Substitutions in a nanobody against Corynebacterium glbO

The target is the group 2 hemoglobin glbO from Corynebacterium.

Target sequence: MTTSQTLFDSVGGEDVFNRIVHGFYTRMRSDDLIGPMYPSDDWEGAEDRLRMFLVQYWGGPRSYSEQRGHPRLRMRHMPFSIGEAERDRWLEIMSASLADISDEELPRPQREAMWNHMVQVADMLINRFDAQ

Starting nanobody, numbered sequentially along the chain: QVQLVESGGGLVQAGGSLRLSCAASGFTVYDNNMRWYRQAPGKEREWVAAILGGVDYTYYADSVKGRFTISRDNAKNTVYLQMNSLKPEDTAVYYCNVRVLLSGSRLESYWGQGTQVTVSA

Folding the sequences together gives this model.
Amino acid sequence: MTTSQTLFDSVGGEDVFNRIVHGFYTRMRSDDLIGPMYPSDDWEGAEDRLRMFLVQYWGGPRSYSEQRGHPRLRMRHMPFSIGEAERDRWLEIMSASLADISDEELPRPQREAMWNHMVQVADMLINRFDAQ
Amino acid sequence: QVQLVESGGGLVQAGGSLRLSCAASGFTVYDNNMRWYRQAPGKEREWVAAILGGVDYTYYADSVKGRFTISRDNAKNTVYLQMNSLKPEDTAVYYCNVRVLLSGSRLESYWGQGTQVTVSA
Repeated sequence: MTTSQTLFDSVGGEDVFNRIVHGFYTRMRSDDLIGPMYPSDDWEGAEDRLRMFLVQYWGGPRSYSEQRGHPRLRMRHMPFSIGEAERDRWLEIMSASLADISDEELPRPQREAMWNHMVQVADMLINRFDAQ
Repeated sequence: QVQLVESGGGLVQAGGSLRLSCAASGFTVYDNNMRWYRQAPGKEREWVAAILGGVDYTYYADSVKGRFTISRDNAKNTVYLQMNSLKPEDTAVYYCNVRVLLSGSRLESYWGQGTQVTVSA
């Protein structure tokens, strides 16, 4: 091996990311806790933005940086204590989507790295407005 | 072991500026979500700003938007809060925060000792 590989390259490019993010949003749409938190008229936009974000983070095309902002990080803060329950549900749904991908396609080291990053993403996306 | 050390606080007149620093050890600021909070006397601690791990996306509370800027220096493993157009209402102890993954999906929260910012009229 004469060149270093990004995680994006090592899993064969965008297809694994497309499948993970699609599986996530398919489950999210029907979730009774976090599904209602997203605008119903922008599911496709939300899916595209998360896909582009993850693809860029892991060494793929930089399409995410070419966009303005990230709309779902500006979700209205609810009056109740939201954060850990919603984050945990987000991660539960993401875990189910990751499980759709075989270990051959997403080996354990890459899978763990992606999972650790997903935890940080969920923490920032759901909990950024709450005091700890 | 995770440590956060804030510095750069002080007394400043309204309209002035300060830059706070948060020196981190035991983890990499680039890979983790970093946050600033503040606590005024008699009030609950409130979130001020955040920077997302892995990218330079930043977020601000409405009360500081346009006046404060969070940034990081990965080489120094340090996060900054540039505070401009300071108001007496910004008077508080400012805290740096990180939540670090322990295992699975469990995060543990770490705080610095805080640095006092006092804005006089």

All structures and effects on binding described here come from a prediction model, not from experiments.

The first design, R99V/G104E, is less likely to bind than the starting nanobody, by the model. Both substitutions make the binder's CDR3 more negative, one by removing an arginine and the other by putting a glutamate in place of a flexible glycine. Neither nanobody is placed reliably on the target, so contacts cannot explain the difference. The start remains the reference, the best design so far and the one on which the next is built.

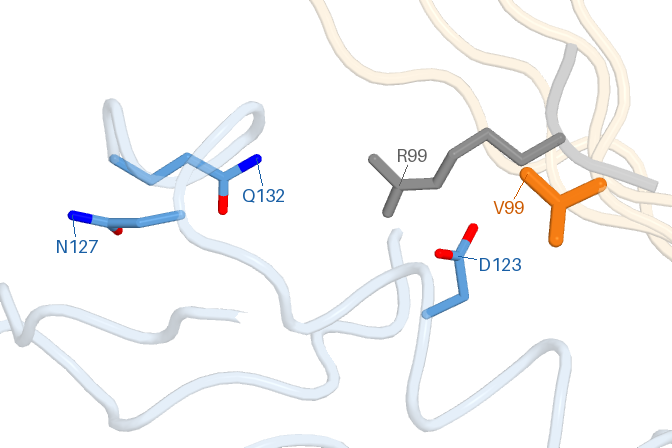
R99V with target D123, N127 and Q132, showing the old side chain in gray, the new one in orange and target residues in blue. Only one of the repeated predictions is pictured each time, with dashes for its possible hydrogen bonds; a bond that most other predictions lack is treated as absent in the text.

R35K/L101A also lowers the predicted chance of binding. The lysine keeps the positive charge in CDR1 but offers fewer hydrogen-bond donors, and the alanine takes hydrophobic surface from CDR3. There is still no dependable complex to interpret, and the pair is dropped.

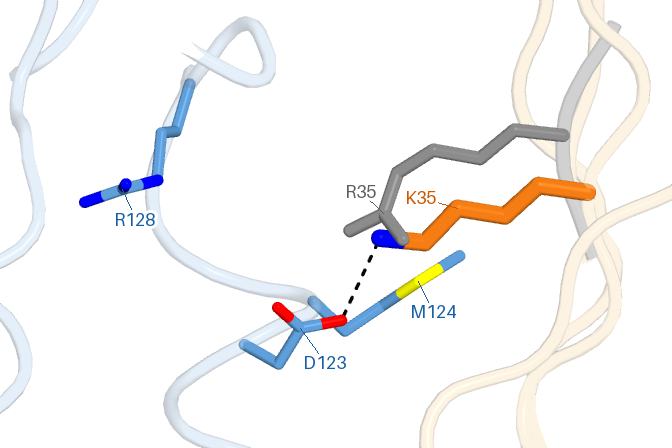
R35K with target D123, M124 and R128.

With R99Y/S105W, the model again finds binding less likely than for the start. CDR3 exchanges a charged residue and a small polar one for aromatics. Such rings often pack well at interfaces, but here they yield no clear binding mode and are not kept.

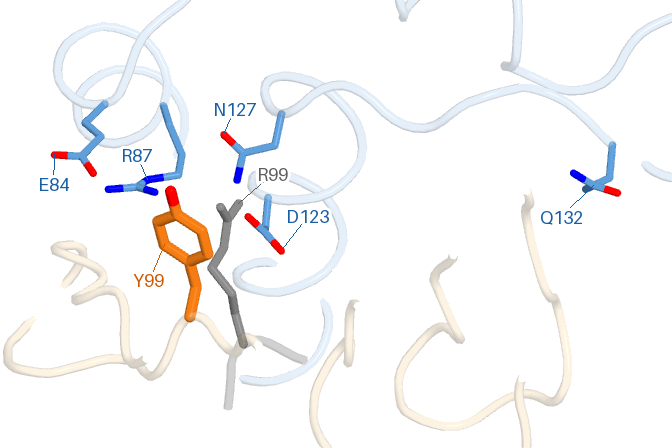
R99Y with target E84, R87, D123, N127 and Q132.

G104D/L107T is predicted to be less likely to bind. It adds an acid to CDR3 and replaces a leucine with a smaller, more polar side chain. The nanobody's placement remains too uncertain to suggest a cause, and the reference is unchanged.

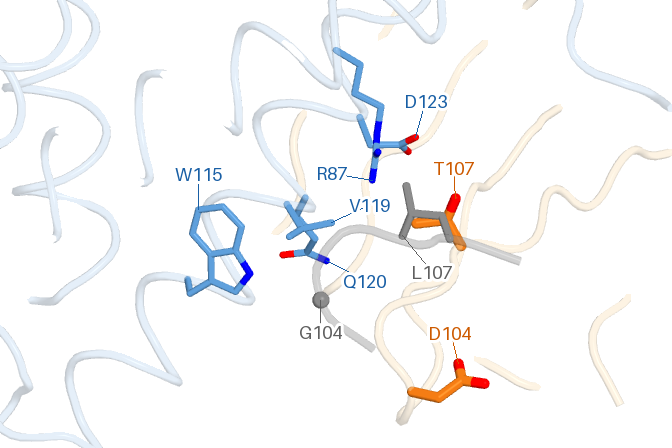
G104D/L107T with target R87, W115, V119, Q120 and D123.

D31N/G54N likewise makes binding less likely in the model. CDR1 loses a negative charge with little change of shape, while CDR2 gives up the backbone freedom of a glycine. There are no trustworthy contacts to compare, and neither asparagine is retained.

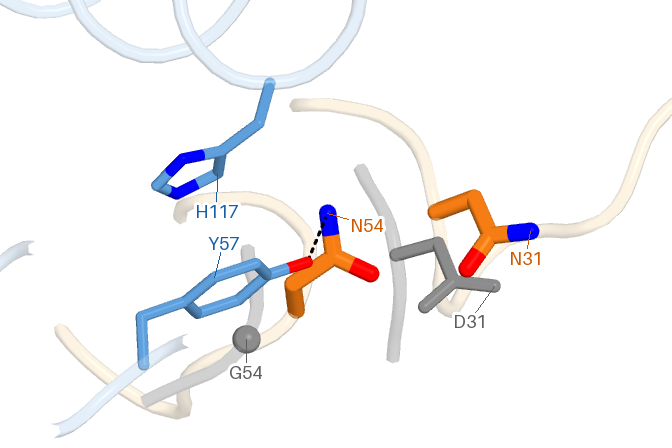
D31N/G54N with target Y57 and H117.

Y57W/L107W is more likely to bind, by the model, and becomes the reference. The nanobody now takes up a well-defined position. In CDR2, W57 lies against target F53 and P71. In CDR3, W107 rests on target R87, V119 and D123 and hydrogen-bonds to D88. An indole suits this mixed patch, since its broad face can cover a valine and the carbon portions of charged side chains while its NH can donate to a carboxylate. This design alone cannot tell us which tryptophan matters.

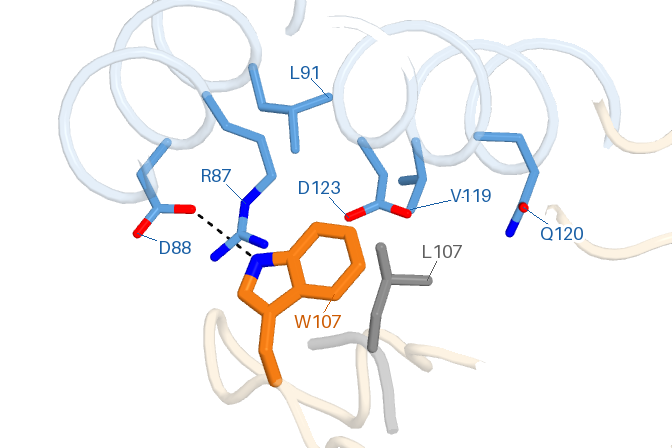
L107W with target R87, D88, L91, V119, Q120 and D123.

R99H/W107S, made on this new reference, is far less likely to bind according to the model. In the reference, binder R99 forms a salt bridge with target D123, although it also sits near the like charge of target R87. A shorter, mostly neutral histidine is unlikely to keep that bridge, and serine cannot cover the patch under W107. The defined pose disappears, perhaps through either loss or both, so R99 and W107 stay.

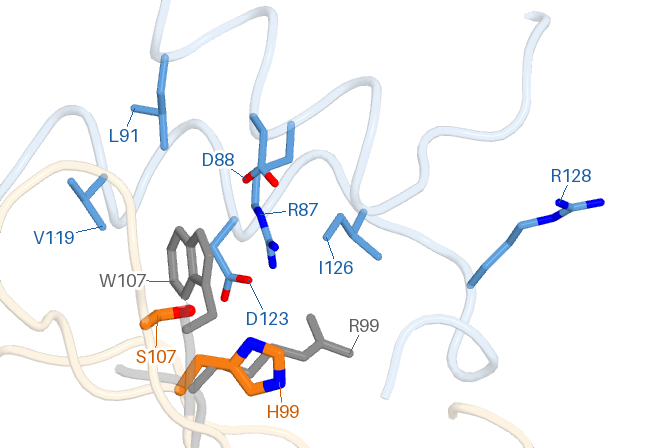
R99H/W107S laid onto the reference pose, with target R87, D88, L91, V119, D123, I126 and R128.

For N33Y/R99L, the predicted likelihood of binding drops steeply. Binder N33, in CDR1, hydrogen-bonds to target Q120 and D123, with backbone groups taking part at Q120, and also packs against Q120 and M124. A tyrosine is probably too large for that network, and leucine at 99 cannot pair with the charge of D123. The model no longer settles on a complex, and both substitutions are discarded.

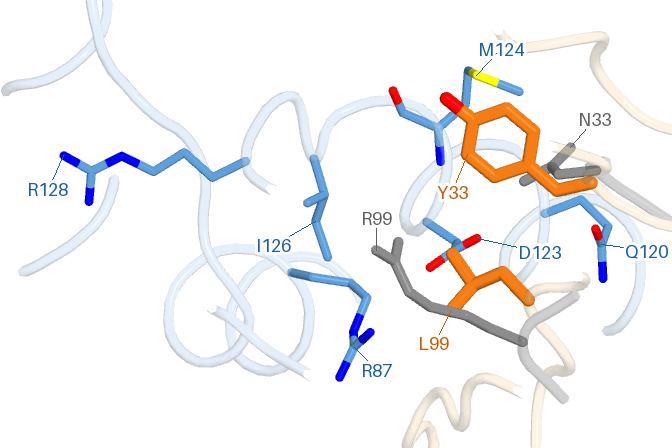
N33Y/R99L laid onto the reference pose, with target R87, Q120, D123, M124, I126 and R128.

L52T/Y59M leaves the nanobody about as likely to bind as the reference, by the model, although these CDR2 substitutions shift the pose. T52 keeps the leucine's contact with target M124 but not with F53. Where Y59 lay against target R72 and M124, M59 meets M78, M124 and L125. Elsewhere, binder R35 gains a hydrogen bond to the backbone of target I126, and binder W47 and V55 pick up target M78 and F53, respectively. Binder N33, however, loses part of its hold on target Q120 and its bond to D123. Gains and losses appear to cancel, and the reference stands.

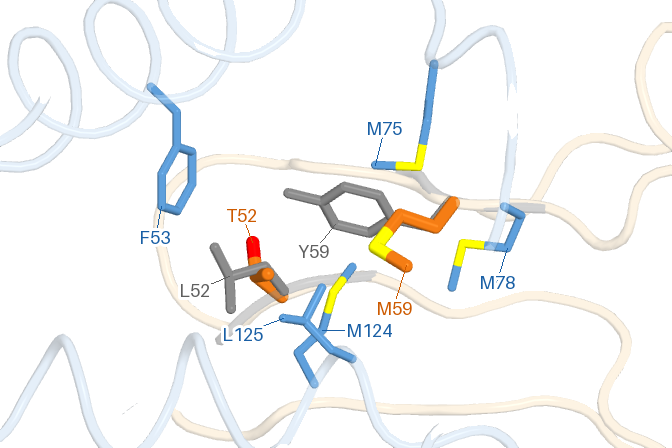
L52T/Y59M with the old binder laid onto the new pose, alongside target F53, M75, M78, M124 and L125.

G54F/T58G makes no clear difference to the modelled chance of binding. In CDR2, G54 only grazes target Y57, whereas F54 packs against target Y57, H117 and Q120. Position 58 stays peripheral, brushing target H70 before and R72 after. The added packing may be offset by a looser backbone at G58, or may simply be worth little. Neither substitution is carried forward.

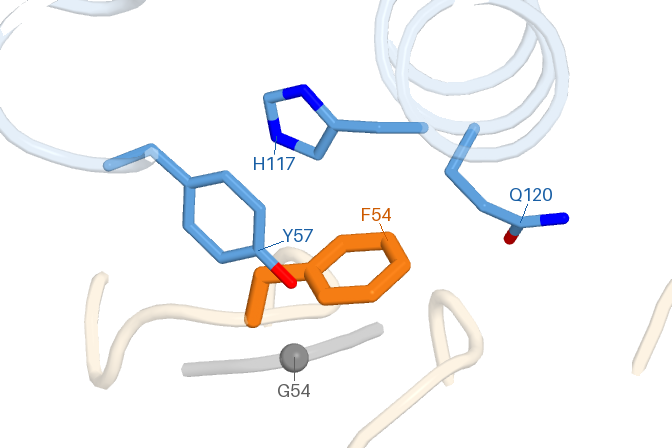
G54F with target Y57, H117 and Q120.

L52D on its own makes binding much less likely in the model. The binder's leucine sits against target F53 and M124, both hydrophobic. An aspartate there would have to shed water without a compensating charge, which plausibly explains why no reliable pose survives. The reference keeps L52.

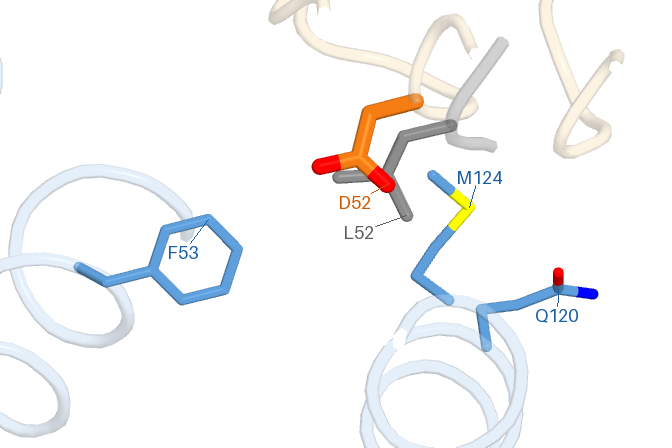
L52D with target F53, Q120 and M124.

The model also rates N33H as far less likely to bind. Histidine can both donate and accept hydrogen bonds, but its ring is larger than the asparagine amide and presents those groups differently. The nanobody loses its defined placement, suggesting that the network with target Q120 and D123 needs a precise fit as well as polarity. N33 is retained.

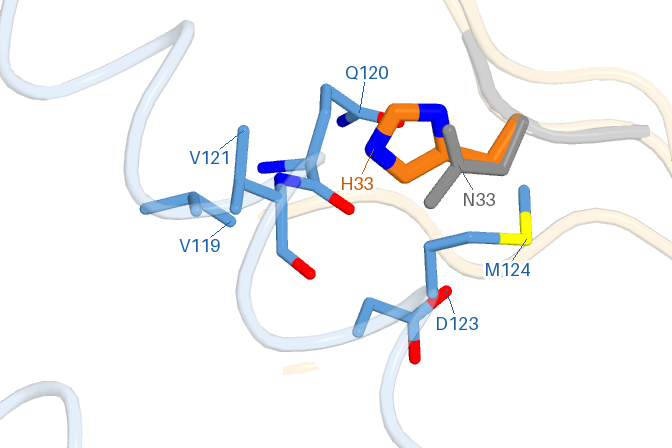
N33H laid onto the reference pose, with target V119, Q120, V121, D123 and M124.

W57Y, a return to the starting residue, raises the predicted likelihood of binding and gives a new reference. Both rings pack against target F53, but the tyrosine meets target Y64 where the tryptophan met P71, and it may fit better among these aromatics. The nanobody now differs from the start only by L107W, so that substitution accounts for the gain over the start.

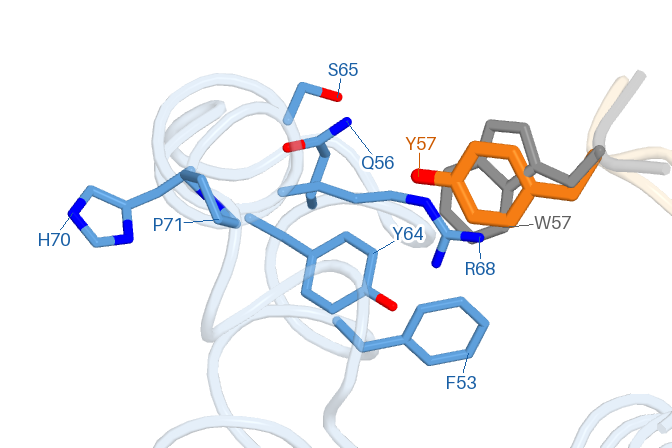
W57Y with target F53, Q56, Y64, S65, R68, H70 and P71.

L52Q/L101M is far more likely to bind, by the model, and takes over as the reference. In CDR3, L101 touched target V119, and the longer, flexible M101 reaches W115 as well. In CDR2, Q52 stays against target M124 and lets go of F53. Binder A50 gains packing against target N127, while binder R99 loses its packing against D123 but keeps the salt bridge. Fuller coverage of the hydrophobic W115 and V119 patch is an attractive explanation, but neither substitution is tested alone. Since threonine and glutamine are both accommodated at 52 in their respective pairs, the trouble with aspartate is probably its charge more than the loss of leucine.

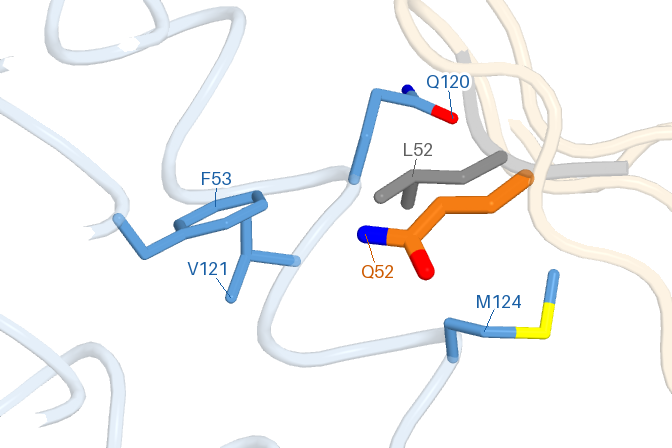
L52Q with target F53, Q120, V121 and M124.

With D31S/N33Q, binding becomes far less likely in the prediction, and the pair is set aside. Binder D31 only skims target Q120, whereas N33 is closely engaged with Q120, D123 and M124. Glutamine keeps the amide but adds a methylene, which could put the hydrogen bonds out of register and explain why the pose becomes uncertain. That agrees with the other enlargements at 33, though D31S may contribute.

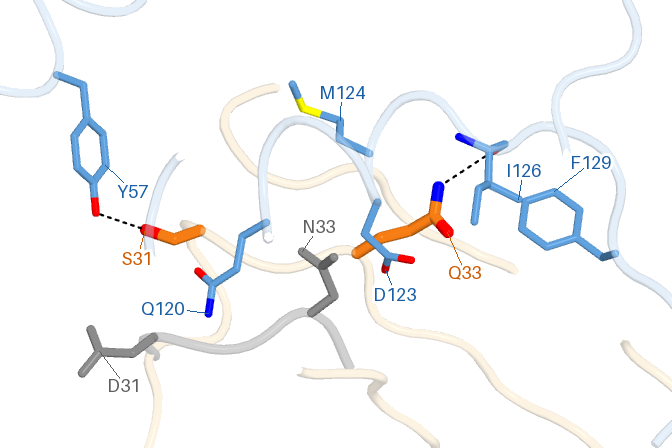
D31S/N33Q with target Y57, Q120, D123, M124, I126 and F129.

V55T/R99Y sharply reduces the modelled chance of binding. Binder V55, in CDR2, lies against the rings of target F53 and Y57, and threonine brings a hydroxyl to that largely nonpolar contact. Tyrosine at 99 removes the charge that pairs with target D123. Either could explain the lack of a convincing complex, and the reference holds.

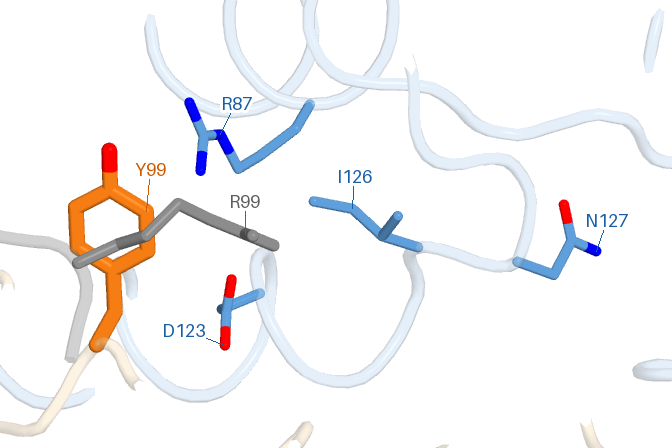
R99Y with target R87, D123, I126 and N127.

R99S alone is much less likely to bind, by the model, and is not adopted. Serine relieves any repulsion from target R87 but gives up the salt bridge to D123, and the nanobody can no longer be placed with confidence. This isolates the arginine, whose bridge appears to be worth considerably more than the nearby like charge costs. It also fits the losses seen in every pair that replaced R99.

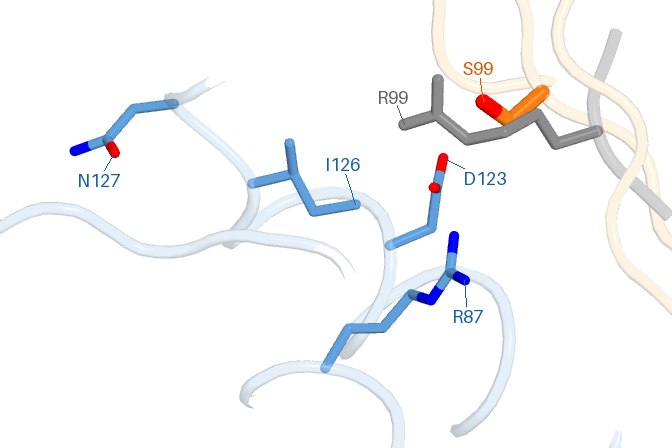
R99S with target R87, D123, I126 and N127.

D31S/Y57F comes out far less likely to bind in the model, so the reference is kept. Here the pose persists. Binder S31 skims target Q120 as the aspartate did, and binder F57 keeps target F53 and Y64 while adding R68. Farther away, binder W47 loses contact with target D130, and binder A50 with target N127. The local contacts do not explain so large a drop, and the missing hydroxyl at 57 cannot be separated from the missing charge at 31.

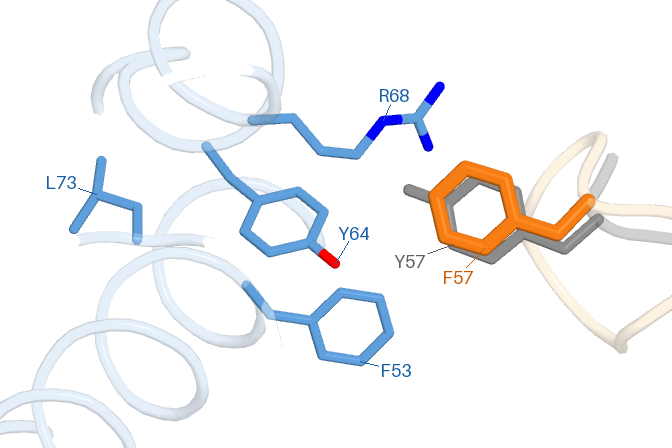
Y57F with target F53, Y64, R68 and L73.

The best design overall is L52Q/L101M/L107W, which has a confidently predicted interface and is far more likely to bind than the start, by the model.

Final sequence: QVQLVESGGGLVQAGGSLRLSCAASGFTVYDNNMRWYRQAPGKEREWVAAIQGGVDYTYYADSVKGRFTISRDNAKNTVYLQMNSLKPEDTAVYYCNVRVMLSGSRWESYWGQGTQVTVSA

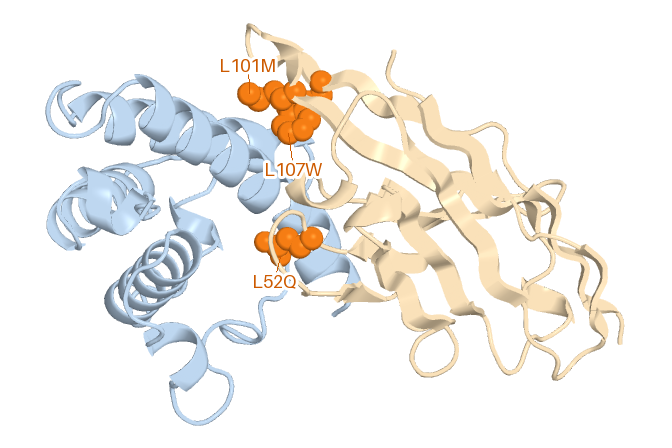
The whole final complex, with the target in pale blue, the binder in pale orange and the side chains of L52Q/L101M/L107W as orange spheres.

The predictions favor a binder that meets the target's helical stretch around Q120, D123 and N127 with well-fitted polar groups. On the binder, that means asparagine at 33 for hydrogen bonds to target Q120 and D123, and arginine at 99 for the salt bridge to D123. Binder R35 also pairs with D123 and bonds to N127, and binder N32 bonds to Q120.

Around this polar center, the model favors hydrophobic packing. Tryptophan at 107, covering target R87, V119 and D123 and bonding to D88, is the clearest individual gain. Methionine at 101, against target W115 and V119, is favored together with neutral glutamine at 52, against target M124. Binder V55 and Y57 cover the aromatic patch around target F53, with tyrosine preferred to tryptophan at 57. Binder A50 and Y59 and the framework residues W47 and K65 extend the interface from target M124 to A131, though none is tested alone.

The predictions argue against enlarging binder N33, replacing R99 or putting aspartate at 52. They also advise caution over W107S, V55T, D31S and Y57F, each seen only in pairs that fared far worse. Extra contact, such as that made by phenylalanine at 54, does not necessarily make predicted binding more likely.